Scientist: What surface does the binder cover on our target, a phosphopeptide-binding protein from Cyanobacteriota?

Colleague: An exposed strand edge and the largely hydrophobic face of the neighbouring helices. None of the structures or effects here has been measured; all are model-based predictions.

Scientist: The target sequence is: MLNLDPFRLASSPPTLVGQNPLLSDLLLAECNYDLNEISAIIEPLLIAPNRCQRTGFYIQAITTQQMGFLATNLVNDQLADVAPISSNWLIGRSQGCAIRVQHRTVSRRHAVIGHYPLGFYIADLGSLNGTWVNHCRLEPAQRVLLEDGDLIQFGVMKVEFFLTIRKIALAYADETACQSF

The starting binder, 69 residues long, is: QLEPSNTFRIFIPYSMLPPDDDDDDDDDNRVYLTSTLTFPKSASFEEVFEAVHRVLVVFFRARRRYRRR

Here is the predicted structure of the unmutated complex.
């Protein structure tokens, strides 16, 4: 008998983690993660659609200083569950872009969002129709620091950018020589 | 004609790949094995938490097995 009863996936019944607290405790001990830290990463990702009131498109970025997390509703439906992606999120029409935007005003390699410990930057890659932040056009290769609530435009596409800065405890991460990040 | 999706995607970088020898002159070109998780707009906190938590568990187990020294 499968445990895939549809109503057990409802909000009232607990999730897999909630139904198996010992499993969650074992995984957390092995991973050295705090449930509050994971919740702090996830919460902004779920709030972003409610904040996105102007355009309908958003990029939610979260930095933990060592890692950058991105979430977006700019999806084109086809990515593997695991993919090699550069630390710079390439935006454009081409297949190699992390954020593929299939619109004729968007260049094949249009712009890039890069991570640094205190946030994110954007740079235009010589796009035909330009990249704008808060109605100011970027010069080619100019790196502009992004702030929470910034309006980004690629060609005619307007996207709201949201930023959350989180500090996660790093005592265990130093065991793996943190310079790898 | 591009319309907002009823789904969203999370990129979770969890393992840095060795630099490609074809392009080894720029620190900004680091490549990560990145989990891409796609959810319906209506996904619950618990559904997203469970998926993210599973990725992080896999990430830390892989690092421990690969890099114990």

We begin with L2H and Y32E. What do the old residues touch?

Colleague: Binder Leu2 rests on target Phe57 and Met157, while binder Tyr32 pairs its backbone with target Ile85 and touches Ser87. Together the swaps are predicted to impair binding greatly, leaving no reliable pose. Losing hydrophobic contact or adding negative charge could be responsible, but the two can't be separated.

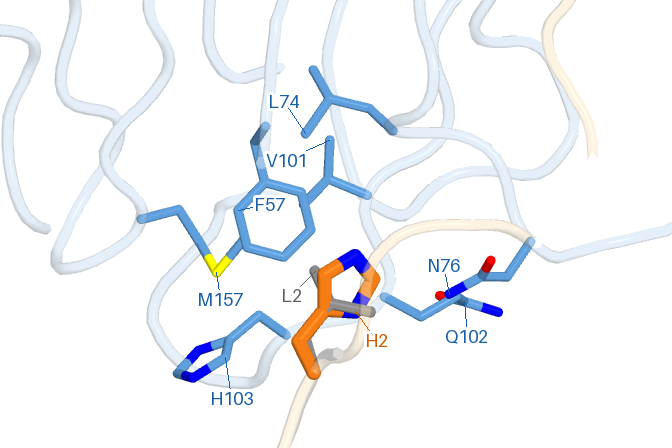
L2H near target Phe57 and Met157, with the old side chain gray, the new one orange and target residues blue. Only one of the repeated predictions is pictured each time, with dashes for its possible hydrogen bonds; only those that persist from model to model count as bonds in the text.

Scientist: What about R9Q, in the binder's first strand?

Colleague: Arg9 makes a backbone hydrogen bond with target Thr72 and lies against Val75 and Leu79. Predicted binding is sharply reduced, and the binder can't be placed with confidence. Glutamine could make the same backbone bond, so arginine's length or charge probably matters.

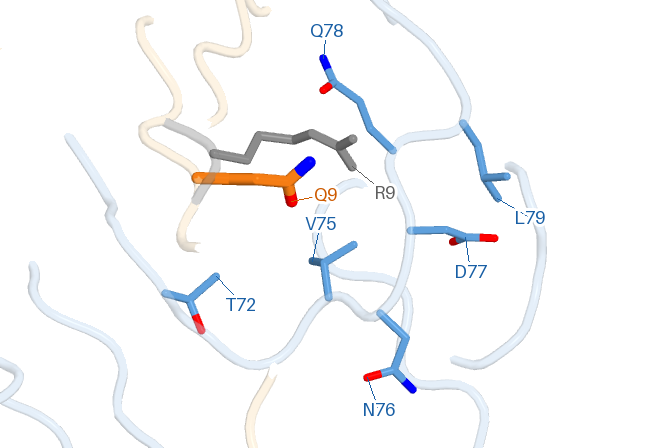
R9Q near target Thr72, Val75 and Leu79.

Scientist: And R30W with F60K?

Colleague: Binder Arg30 only grazes target Ser86, while Phe60, in the binder's helix, sits against target Cys31 and Tyr33. This variant ranks far lower, again without a dependable pose. Replacing an aromatic contact with a charge is a plausible cost, though the tryptophan may contribute.

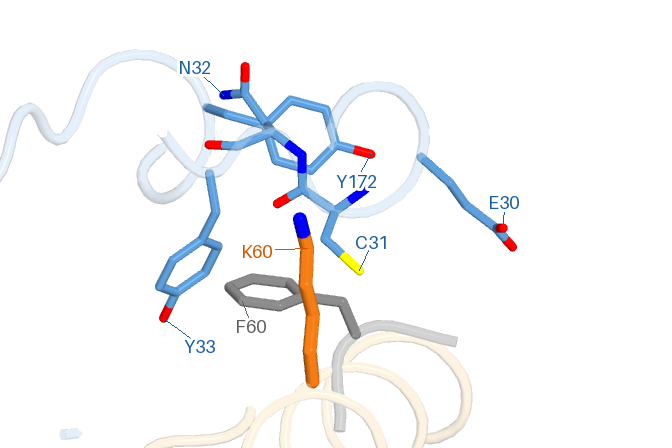
F60K, overlaid on the parent's pose, near target Cys31 and Tyr33.

Scientist: How does V31A fare?

Colleague: Val31, in a binder loop, touches target Pro84. The alanine version is a much poorer predicted binder, with no trustworthy placement. One small contact hardly explains that; perhaps the starting interface is marginal.

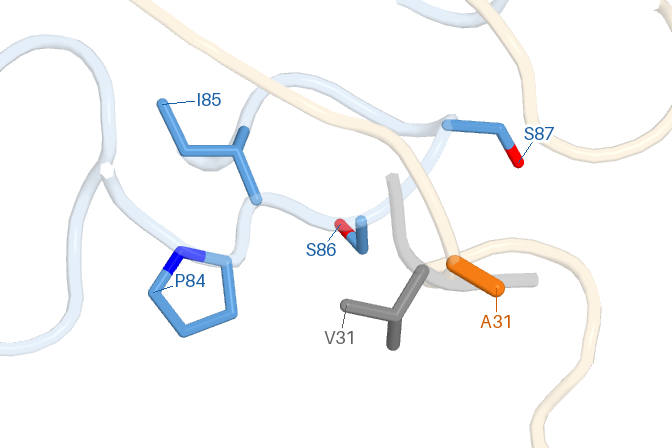
V31A, overlaid on the parent's pose, near target Pro84.

Scientist: Next come D27F and H53L.

Colleague: Binder Asp27 has no consistent target contact, and helix residue His53 touches target Ile38. The pair is predicted to improve binding and becomes the parent sequence, the design that further swaps build on. The pose shifts: Leu53 meets target Leu16, Leu27 and Ile38, and binder Phe49 also reaches Leu16. Leucine plausibly suits this greasy patch better than histidine. Phe27 finds no steady partner, but neither swap is tested alone.

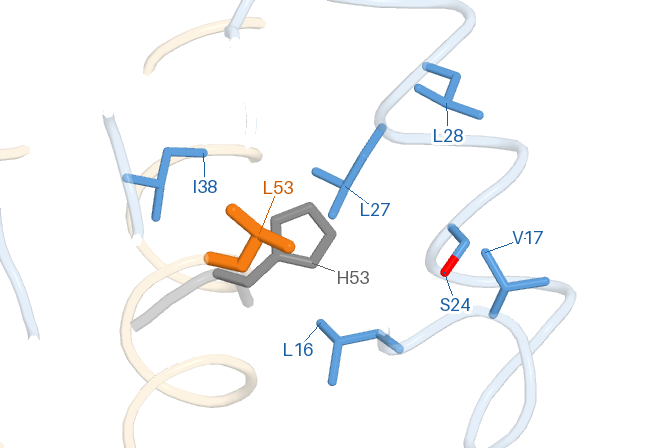
H53L near target Leu16, Leu27 and Ile38.

Scientist: What happens with P13K?

Colleague: Pro13, in the binder's first strand, lies against target Met67, Gly68 and Phe69. The variant is predicted to bind far better and is the new parent sequence. Lys13 pairs its backbone with target Gly68, hydrogen-bonds to the Ser87 backbone, and packs against Ser87, Trp89 and His115. Proline lacks a backbone NH, so replacing it probably lets the strand pairing extend.

As the pose adjusts, binder Ser5 and Thr7 hydrogen-bond to target Asp77, and binder Arg9 forms a salt bridge with target Asp81. The binder's Phe49 loses target Leu16, and its Leu53 loses Ile38.

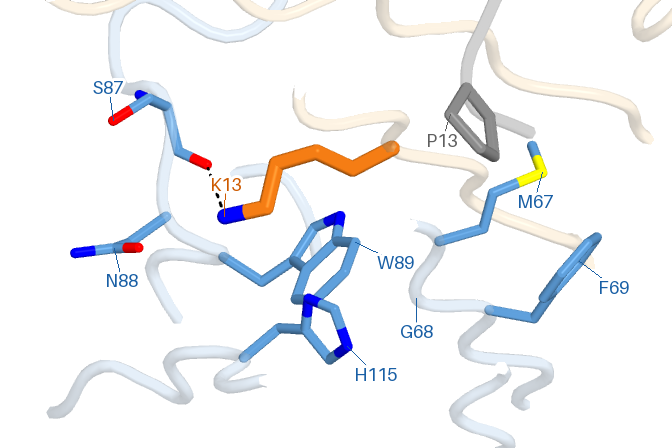
P13K near target Gly68, Ser87, Trp89 and His115.

Scientist: Now E50D, A62K and R67I together?

Colleague: Binder Glu50 and Ala62 have no steady contacts, while binder Arg67 forms a salt bridge with target Glu175. Predicted binding is essentially unchanged, so the parent sequence stays. Asp50 touches target Leu16, Lys62 and Ile67 find no partner, and a shift costs some packing, including binder Leu2 on target Phe57. The Arg67 bridge looks dispensable, unless a gain masks its loss.

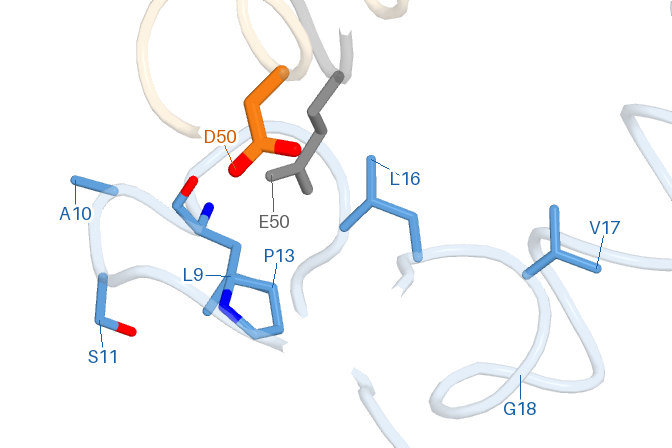
E50D near target Leu16 and Val17.

Scientist: What does S35R do?

Colleague: Ser35, in the binder's second strand, makes no lasting target contact. The variant ranks about level and isn't kept. Arg35 has no partner either, which probably explains the indifference, although the pose moves and the binder's helix picks up target Leu16 and Leu23.

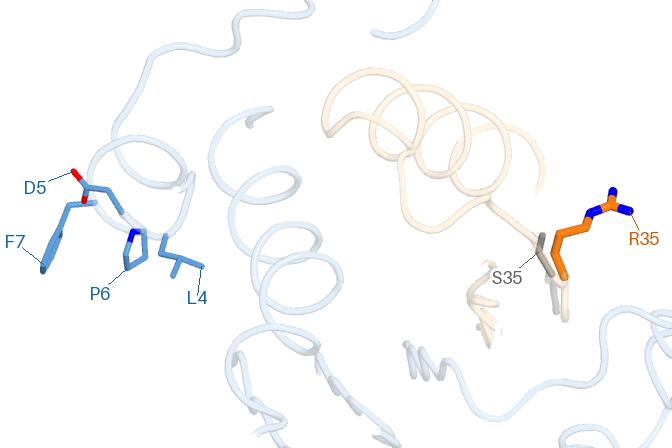
S35R with target Leu4, Asp5, Pro6 and Phe7.

Scientist: Suppose S35R comes with T7Y.

Colleague: Binder Thr7 hydrogen-bonds to target Asp77, and Ser35 is free. Predicted binding is again about the same, and the parent sequence stands. Tyr7 packs against Asp77 instead, apparently an even trade, while binder Leu2 slips off target Phe57.

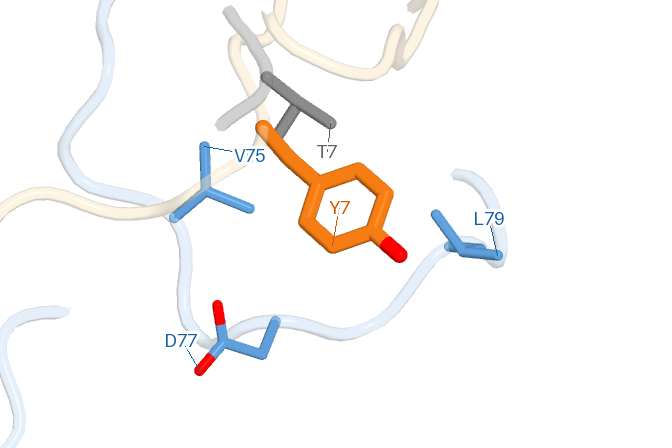
T7Y near target Val75, Asp77 and Leu79.

Scientist: And T7Y and S35R with Y32K?

Colleague: Thr7 and Ser35 start as before, and binder Tyr32 rests on target Ser87. This is a better predicted binder, and all three swaps enter the parent sequence. Tyr7 packs on Asp77, Arg35 remains free, and Lys32 still touches Ser87. The pose shifts, bringing binder Phe27 onto target His115, Tyr116 and Pro117.

Only Y32K distinguishes this from the previous round, so it makes the difference in this background. Its benefit may be indirect, letting the loop carrying Phe27 settle against the target.

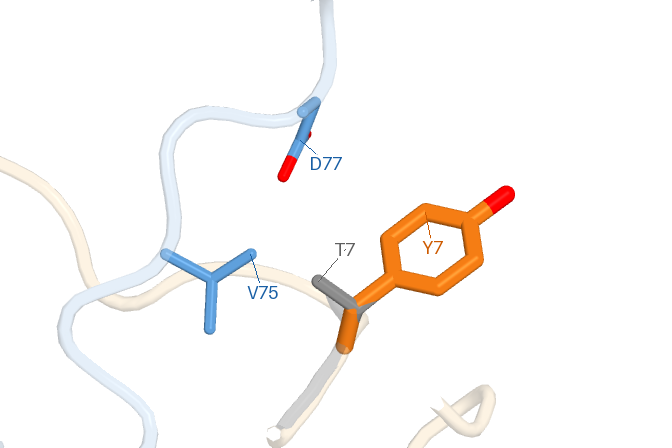
T7Y near target Val75 and Asp77.

Scientist: Does the hydroxyl matter in Y14F?

Colleague: Binder Tyr14 lies against target Gln66 and Met67. The swap leaves predicted binding much as it was and isn't adopted. Phe14 keeps the same contacts, suggesting that the hydroxyl adds little.

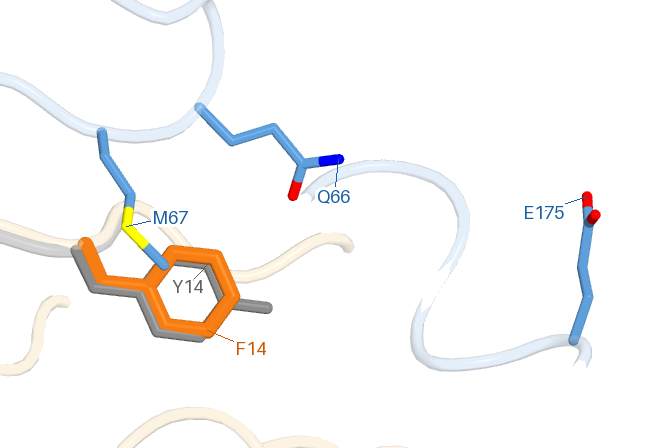
Y14F near target Gln66 and Met67.

Scientist: How about E50G with R61K?

Colleague: Binder Glu50 has no regular partner, and Arg61 forms a salt bridge with target Glu30. The variant ranks about the same, so we keep the parent sequence. Gly50 makes no contact, and Lys61 touches Glu30 without the bridge. Binder Tyr14 and Phe60 gain target Ala171 and Leu170, respectively, which may compensate.

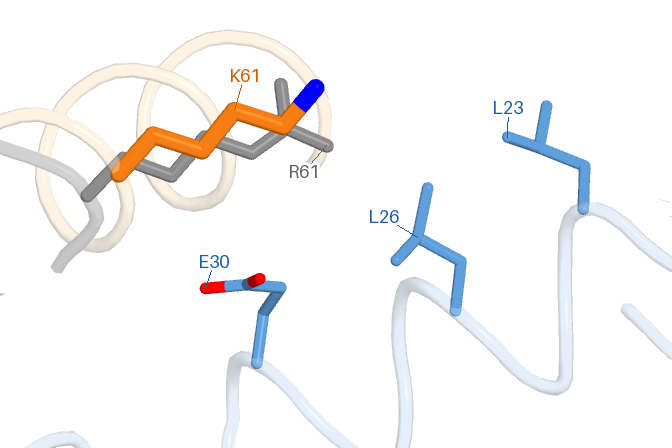
R61K near target Leu23, Leu26 and Glu30.

Scientist: Then T36V, F45A and E50Y?

Colleague: Binder Thr36 and Glu50 lack steady contacts, whereas Phe45 sits on target Ser39, Ile42 and Leu46. The combination is predicted to bind worse and is dropped. Ala45 scarcely reaches Leu46, Val36 brushes target Ala83, and Tyr50 finds nothing. Despite small gains along the first strand, binder Phe8 loses Leu46 and binder Val48 loses Ile42. Removing the Phe45 ring from this hydrophobic cluster is the likeliest cause, though it isn't isolated.

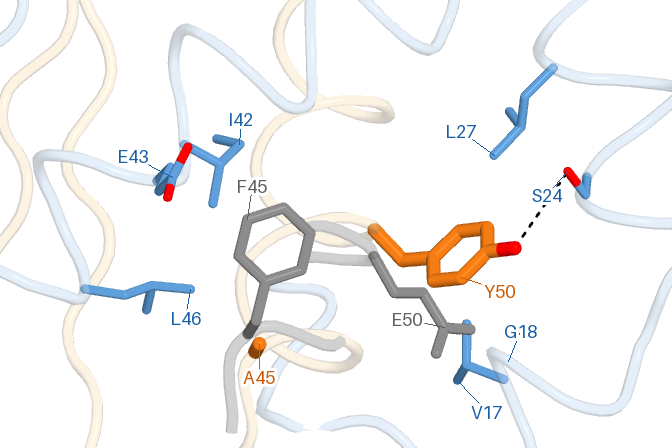
F45A and E50Y with target Val17, Leu27, Ile42 and Leu46.

Scientist: What of V52Y, in the same helix?

Colleague: Binder Val52 rests on target Ile42. Predicted binding is reduced, so valine stays. Tyr52 touches more, reaching target Ile38, Ile41, Ile42, Met67 and Phe69. But the pose shifts, and although the helix finds target Val17 and Ser24, binder Phe8 loses target Leu46 and binder Arg63 loses its salt bridge with target Glu175. The ring probably wedges into a space better suited to something small.

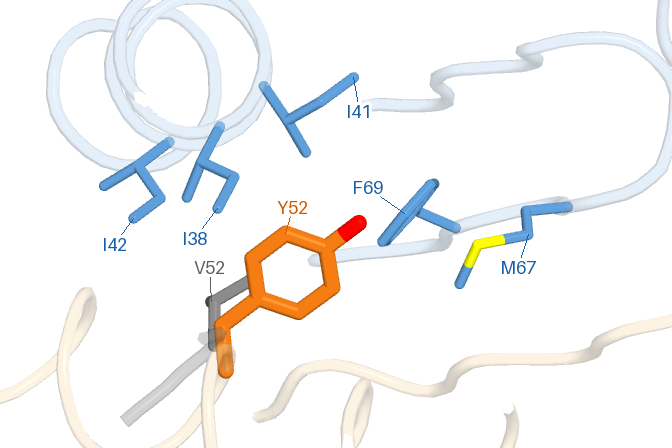
V52Y near target Ile38, Ile41, Ile42, Met67 and Phe69.

Scientist: What follows from S5R, S15G and V57I?

Colleague: Binder Ser5 touches target Val75 and hydrogen-bonds to Asp77. Binder Ser15 pairs its backbone with target Gln66, and binder Val57 contacts target Leu27, Glu30 and Cys31. The set ranks lower and is discarded. Arg5 keeps Val75 and bonds to its backbone, but gives up Asp77. Gly15 retains its pairing, Ile57 keeps only Leu27, and binder Phe27 loses target Tyr116. These losses, or glycine's flexibility in a strand, could each contribute.

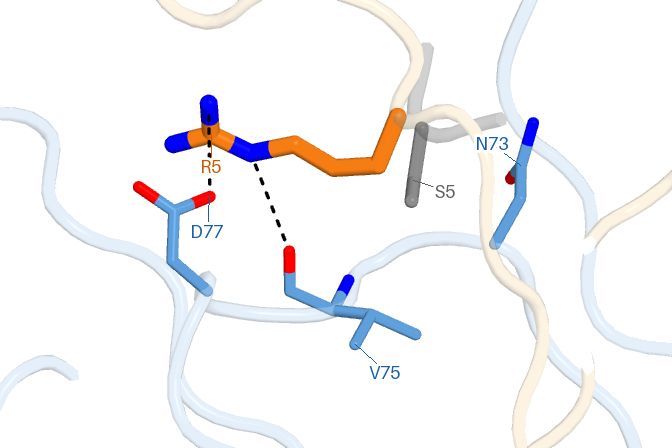
S5R near target Asn73, Val75 and Asp77.

Scientist: And N6D, F27E and L53E?

Colleague: Binder Asn6 skims target Asp77, Phe27 lies on target Gln66, His115, Tyr116 and Pro117, and Leu53 now only brushes target Cys31 and Ile38. These swaps are predicted to impair binding severely and aren't kept. Asp6 and Glu27 have no stable contacts, while Glu53 touches target Thr15 and Leu16, bonding to the latter's backbone. The shifted binder also loses Ser5's contact with target Val75 and Arg63's bridge to target Glu175. Losing the aromatic contact and adding negative charge to an already acidic interface are both plausible causes.

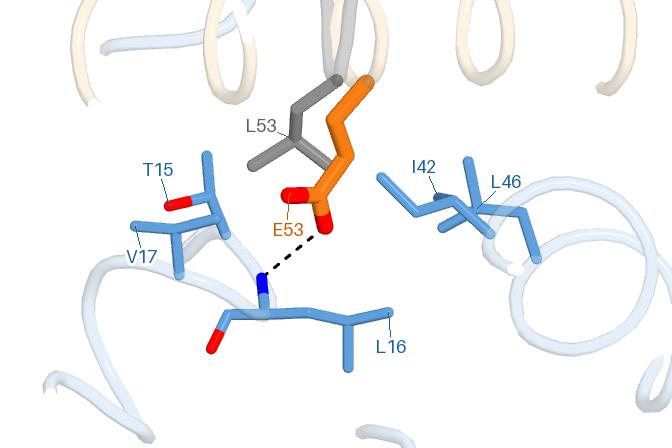
L53E, with the old binder overlaid on the new pose, near target Thr15 and Leu16.

Scientist: What about K13M?

Colleague: Binder Lys13 pairs with target Gly68, bonds to the Ser87 backbone, and packs against Ser87 and Trp89. Predicted binding is about unchanged, and lysine stays. Met13 keeps the pairing and packing but loses the Ser87 bond, while binder Arg9 gains one to the target's Ala80 backbone. So the earlier gain probably comes from a free backbone NH and a long side chain, rather than from charge.

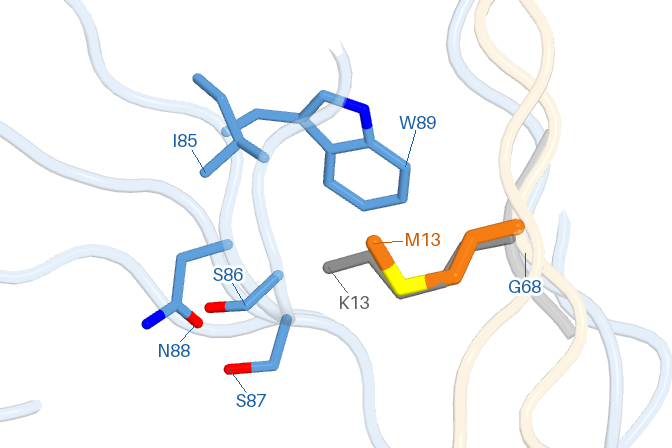
K13M near target Gly68, Ser87 and Trp89.

Scientist: Which design comes out best overall?

Colleague: The one carrying T7Y, P13K, D27F, Y32K, S35R and H53L. It is predicted to bind far better than the start, with a confidently modelled interface.

Its sequence is: QLEPSNYFRIFIKYSMLPPDDDDDDDFDNRVKLTRTLTFPKSASFEEVFEAVLRVLVVFFRARRRYRRR

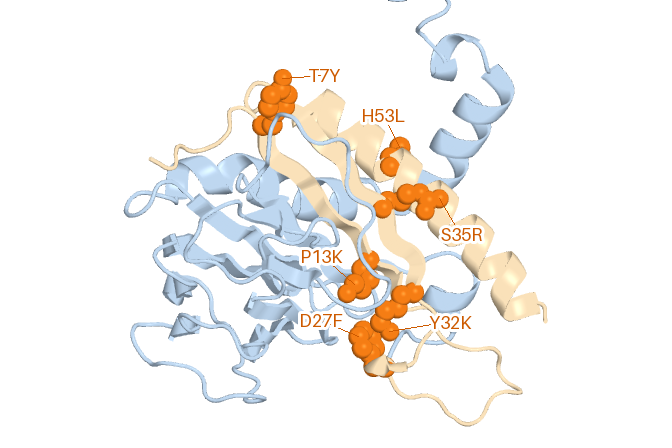
The final complex, with the target pale blue, the binder pale orange and side chains that differ from the start as orange spheres.

Scientist: So what does this target want from a binder?

Colleague: The predictions favor an uninterrupted strand, with binder positions 9, 11, 13 and 15 pairing with target Thr72, Leu70, Gly68 and Gln66. On the binder, that goes with arginine at 9, lysine or methionine at 13, and either aromatic tried at 14. Phe11 packs against target Leu70 and Trp89, though no swap tests it.

They also favor a hydrophobic helix face, with binder Phe45, Phe49 and a compact Val52 covering target Ile38, Ile42 and Leu46. Lysine at binder position 32 is preferred to tyrosine in the background tried, and accompanies Phe27 settling on target His115 to Pro117. Binder arginines meet target Glu30 and Glu175, but the bridges tested look expendable, and binder positions 35 and 50 seem tolerant.

The predictions argue against proline at binder position 13, glutamine at 9, tyrosine at 52 and, at least in the starting design, alanine at 31. Less certainly, since those swaps come in groups, they disfavor stripping the rings from Phe27, Phe45 or Phe60, or adding acidic residues at the interface.